Tuning a nanobody against a Deinococcus metallophosphoesterase

The target is a metallophosphoesterase family protein from Deinococcus.

Target sequence, possibly a single domain: MKIAAFGDVHGNRHALEAIVRDIGWFTPDVWVNLGDSLYGGADPAGAWSLLTELRERHHLVEVRGNTDERLGTPLAEVTEKRRMLEWLHSVLPRGAGEFVGALPLTRELADGEVLVAHGS

Starting nanobody, numbered sequentially along its chain: QVQLQESGGGLVQAGGSLRLSCAASGRTSSIAIMGWFRQAPGKEREFVAAIQWIVGDTKYVDSVKGRFTISRDNSKNTVYLEMNSLKPEDTAVYYCGAGIPGSPHPIEHGEADYWGQGTQVTVSS

Nothing here was measured; all structures and outcomes come from a prediction model.

Problem: What does V55I/G102L, in the nanobody's CDR2 and CDR3 loops, do to the starting design?

Solution: It is predicted to weaken binding greatly. In the starting design, Val55 rests against the target's helical residues Val20 and Arg21, and Gly102 forms a backbone-to-backbone hydrogen bond with target Thr27. The model cannot place the variant reliably. Extra bulk may crowd either site, though neither substitution can be singled out.

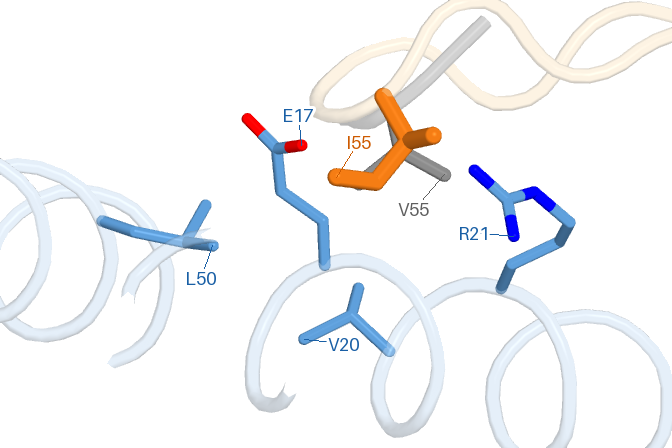
V55I beside target Glu17, Val20, Arg21 and Leu50, with the old side chain gray, the new one orange and target residues blue. The close-ups each come from a single predicted structure, whose polar contacts are dashed; the text goes by what most predictions agree on, which may be fewer bonds.

Problem: How does D57S/I100P, in CDR2 and CDR3, compare with the start?

Solution: The variant is less likely to bind, by the model. The binder's Asp57 lies against target Arg21 and Trp25 and hydrogen-bonds to the tryptophan. Serine keeps the packing but loses the bond, and binder Ile107 also leaves Trp25. Position 100 only grazes target Thr27 either way, though proline could reshape the loop. Both substitutions are dropped.

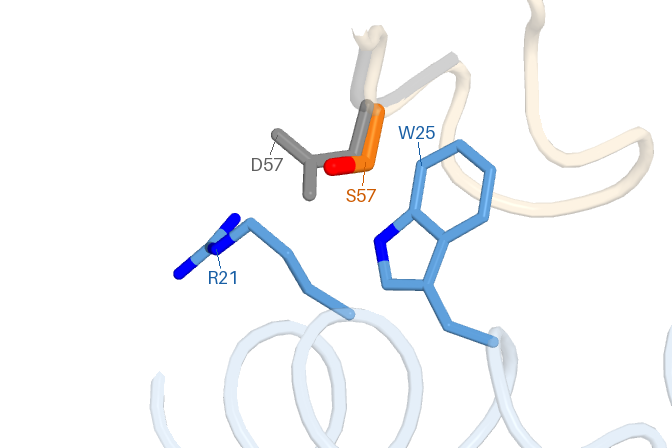
D57S with target Arg21 and Trp25.

Problem: What happens with A32K/G102V, in CDR1 and CDR3?

Solution: Predicted binding weakens, so the start stands. Both new side chains gain packing, Lys32 against target His58 and Val102 against target Trp25 and Phe26. However, the backbone bond from position 102 to target Thr27 disappears, along with binder Ser103's backbone bonds to target Lys2 and Thr27 and binder Ile33's contact with Thr27. The added packing apparently cannot make up for that anchoring.

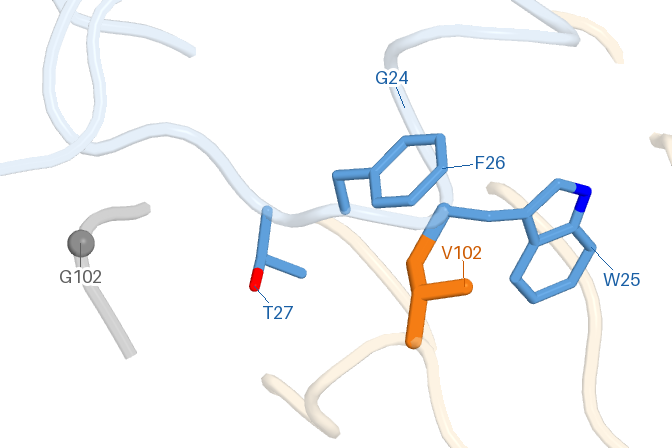
G102V with target Gly24, Trp25, Phe26 and Thr27, the old binder laid onto the new pose.

Problem: Where does D57N/S103I, in CDR2 and CDR3, lead?

Solution: This nanobody is far less likely to bind, by the model, and is set aside. With no dependable pose, only the old contacts offer clues. Asparagine removes a negative charge beside target Arg21. Ser103 bonds to the target through its backbone, whose position a branched isoleucine might disturb.

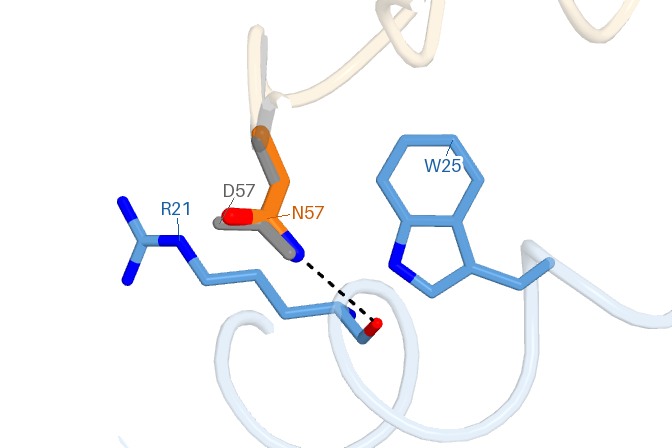
D57N next to target Arg21 and Trp25.

Problem: Does S29Y/I107M, in CDR1 and CDR3, make a difference?

Solution: Predicted binding is about the same, and the start remains the best design so far. Tyr29, like the serine before it, only brushes target Arg57. Met107 does not hold the contact that Ile107 makes with target Trp25, which suggests that this contact is dispensable.

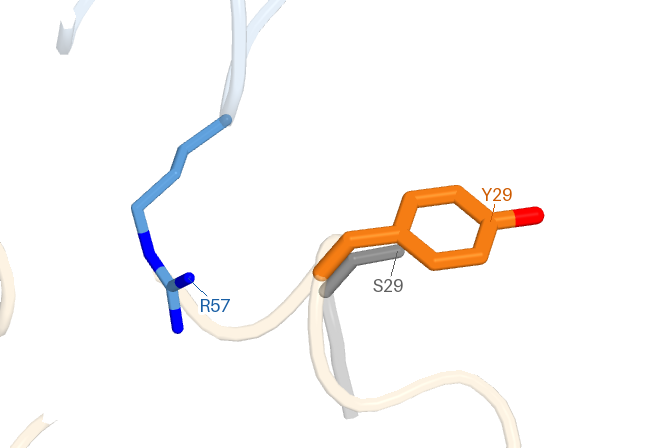
S29Y near target Arg57.

Problem: What is the effect of A50W/I54S, both in CDR2?

Solution: The pair is predicted to weaken binding sharply and is discarded. The binder's small Ala50 sits against target Trp25, where a tryptophan may not fit. Its Ile54 nestles among target Glu53, Leu54, Arg57 and His58, and serine would give up much of that nonpolar contact. Either could be responsible, since the model finds no convincing placement to inspect.

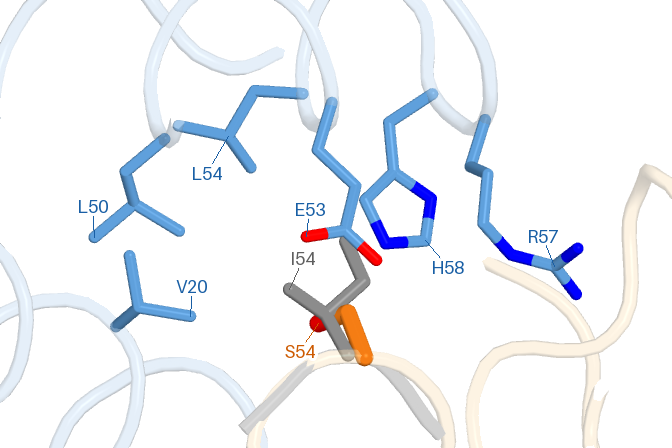
I54S among target Val20, Leu50, Glu53, Leu54, Arg57 and His58, the variant laid onto the earlier design's pose.

Problem: How does CDR3 take G99R/H109G?

Solution: The likelihood of binding is essentially unchanged, by the model, so neither substitution is kept. Neither original residue has a lasting contact with the target. Arg99 just reaches target Thr27 and Gly109 still makes no stable contact, consistent with positions outside the core of the interface.

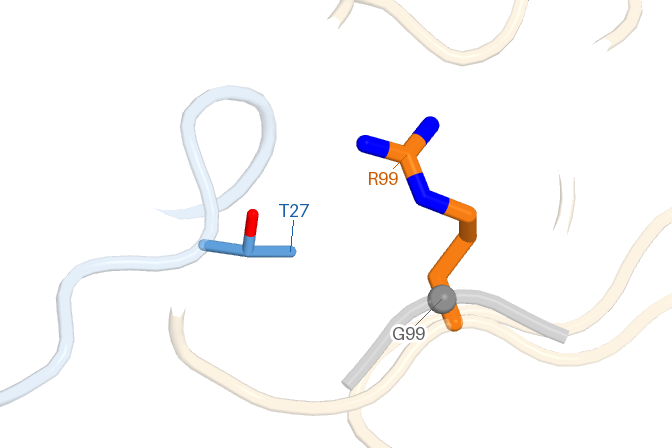
G99R near target Thr27.

Problem: What about S29F/I54L, in CDR1 and CDR2?

Solution: This step leaves predicted binding roughly level, and the start is retained. Phe29 only skims target Arg57, as tyrosine does. The binder's new leucine keeps target Glu53 and Leu54 as partners but trades Arg57 and His58 for Val20 and Leu50. This patch seems to accept an aliphatic side chain of the same size in more than one arrangement.

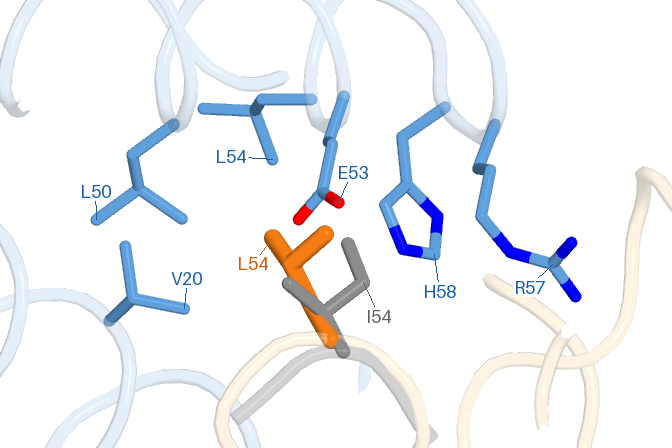
I54L among target Val20, Leu50, Glu53, Leu54, Arg57 and His58.

Problem: How does I51V/V55F, within CDR2, fare?

Solution: By the model, binding becomes far less likely, and the pair is dropped. The variant has no trustworthy pose. The binder's Ile51 hardly meets target Trp25, whereas its Val55 presses on target Val20 and Arg21. Both variants that enlarge position 55 do badly, hinting at limited room, although each carries a second substitution.

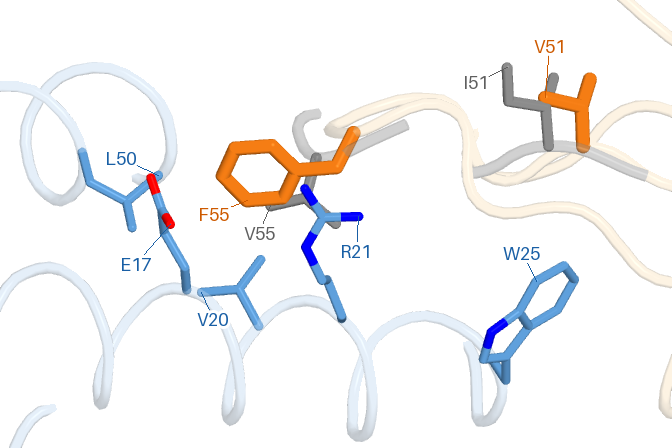
V55F and I51V with target Glu17, Val20, Arg21, Trp25 and Leu50.

Problem: What follows from Q52N/I54F, also in CDR2?

Solution: A large weakening of binding is predicted, so the start stays. The binder's Gln52 lies across target Arg21, Gly24 and Trp25 and hydrogen-bonds to the Arg21 backbone. Asparagine may be too short to cover that surface, or phenylalanine too bulky for the space that isoleucine and leucine fill. The modelled complex is too uncertain to tell.

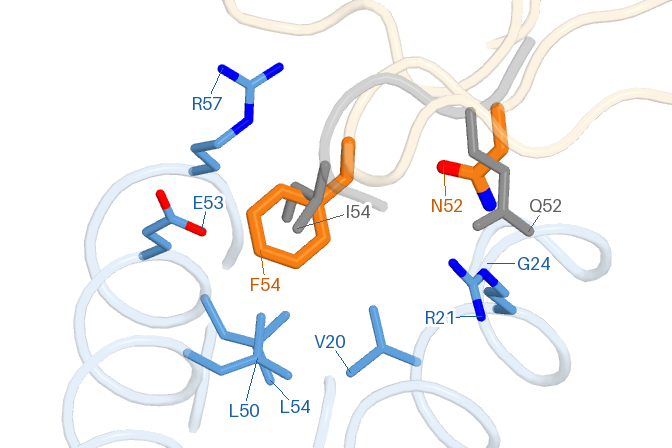
I54F and Q52N with target Val20, Arg21, Gly24, Leu50, Glu53, Leu54 and Arg57.

Problem: What does I31T/P101D, in CDR1 and CDR3, do?

Solution: It is predicted to strengthen binding, and becomes the best design so far. Pro101 makes only glancing contact with the target's loops, while Asp101 both leans on target His58 and hydrogen-bonds to it. A carboxylate is a natural partner for histidine, making this a plausible source of the gain, though it is not tested alone. Meanwhile, binder position 31 loses its backbone bond to target Arg57, and binder Ile54 comes away from His58.

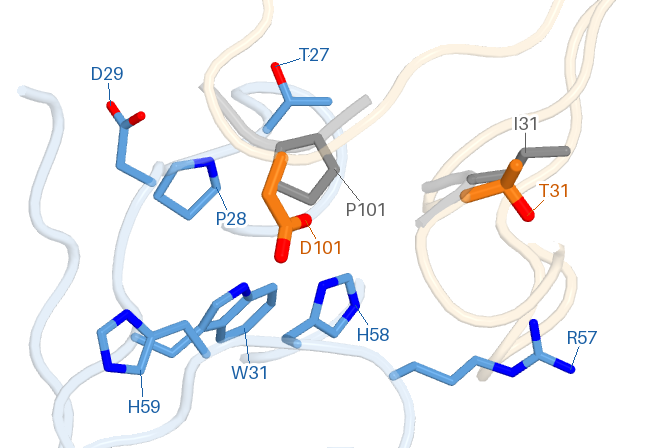
P101D and I31T with target Thr27, Pro28, Asp29, Trp31, Arg57, His58 and His59.

Problem: How does this design respond to I100Y/D101Q in CDR3?

Solution: It becomes less likely to bind, by the model, so Ile100 and Asp101 stay. Gln101 keeps both interactions with target His58 and adds a bond to the backbone of target His59. Binder Gly102 gains a backbone bond to target Pro28, binder Ile54 regains His58, and Tyr100 merely grazes target Thr27. These contacts do not explain the decline, although the lost negative charge might matter.

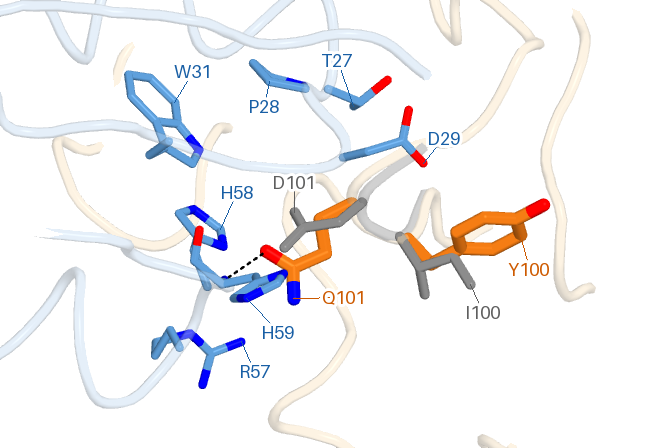
D101Q and I100Y with target Thr27, Pro28, Asp29, Trp31, Arg57, His58 and His59.

Problem: What comes of I51L/Q52L in CDR2?

Solution: Stronger binding is predicted, and both substitutions are carried forward. Leu52 gives up glutamine's bond to the target Arg21 backbone but still covers Arg21, Gly24 and Trp25. A helical glycine beside a tryptophan offers a shallow, largely nonpolar surface that may suit leucine better. Leu51 remains marginal to target Trp25 but could contribute indirectly, and binder Ile54 loses its packing against target Arg57.

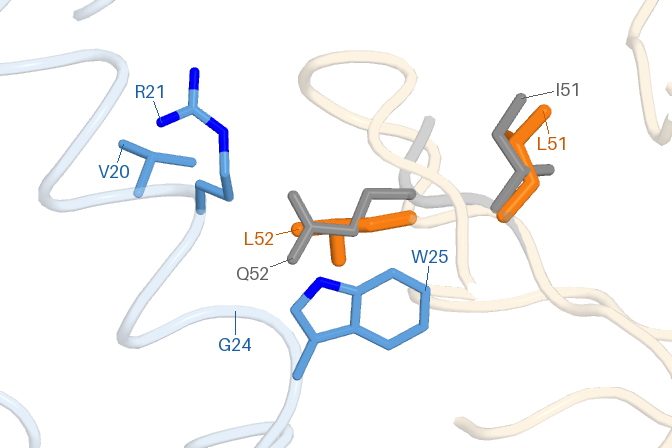
Q52L and I51L with target Val20, Arg21, Gly24 and Trp25.

Problem: Does G99L/H105Y, in CDR3, change the picture?

Solution: The nanobody is more likely to bind, by the model, and takes over as the best design so far. The contacts offer little explanation: Leu99 only brushes target Thr27, and position 105 has no stable target contact before or after. An effect on the loop's own shape is possible.

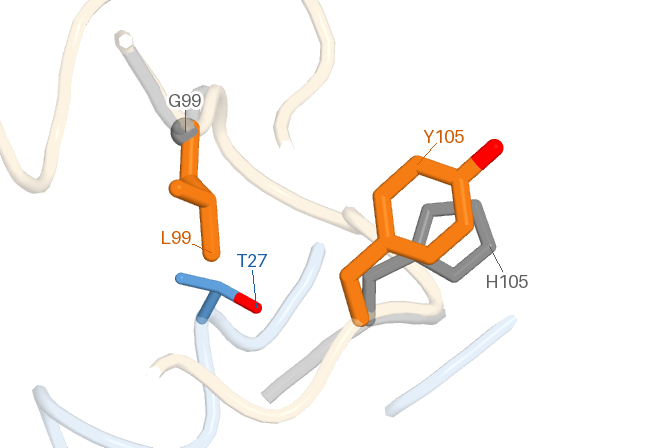
G99L and H105Y with target Thr27.

Problem: What is the result of D57N/I100V, in CDR2 and CDR3?

Solution: This step is predicted to weaken binding and is not kept. Asn57 still lies against target Arg21 and Trp25, but its hydrogen bond moves from Trp25 to the Arg21 backbone. Val100, like isoleucine, scarcely reaches target Thr27. Every variant that replaces binder Asp57 loses ground, suggesting that its charge or its bond to Trp25 matters, though it is never changed alone.

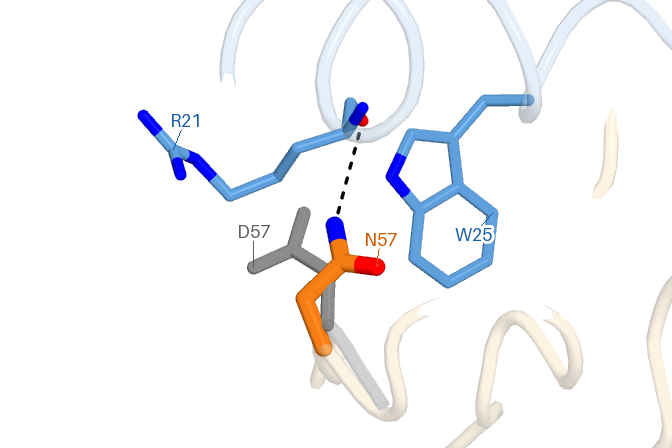
D57N alongside target Arg21 and Trp25.

The best design overall carries I31T/I51L/Q52L/G99L/P101D/H105Y. By the model, it is far more likely to bind than the start, and its interface is confidently predicted. In this complex, binder Thr31 hydrogen-bonds to target Arg57, with the backbone bond restored.

Final sequence: QVQLQESGGGLVQAGGSLRLSCAASGRTSSTAIMGWFRQAPGKEREFVAALLWIVGDTKYVDSVKGRFTISRDNSKNTVYLEMNSLKPEDTAVYYCGALIDGSPYPIEHGEADYWGQGTQVTVSS

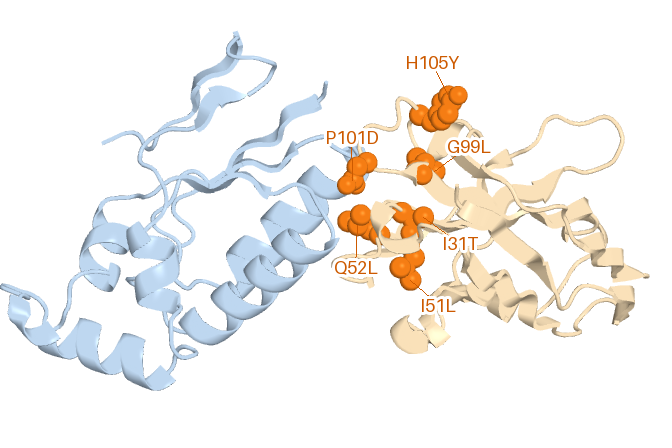
The final complex, with the target pale blue, the binder pale orange and side chains that differ from the start as orange spheres.

What does this target want from a binder? The predictions favor surrounding its Trp25 with the nanobody's Ile33, Ala50, Leu52, Asp57 and Lys59, with Ile107 apparently less important. That means a small residue at 50, an aliphatic one at 52, and an aspartate at 57 that bonds to the tryptophan and sits beside target Arg21. Along the target's helices, they favor valine at binder position 55 and isoleucine or leucine at 54, while binder Trp53 and Thr31 engage target Arg57.

At the target's loops, the predictions favor an aspartate at binder position 101 facing His58, followed by Gly102 and Ser103, which supply backbone bonds to target Thr27 and Lys2. They argue against added bulk at binder positions 50, 55, 102 and 103, serine or phenylalanine at 54, and neutral replacements for either aspartate. Because all substitutions come in pairs, each of these single-position preferences remains an inference.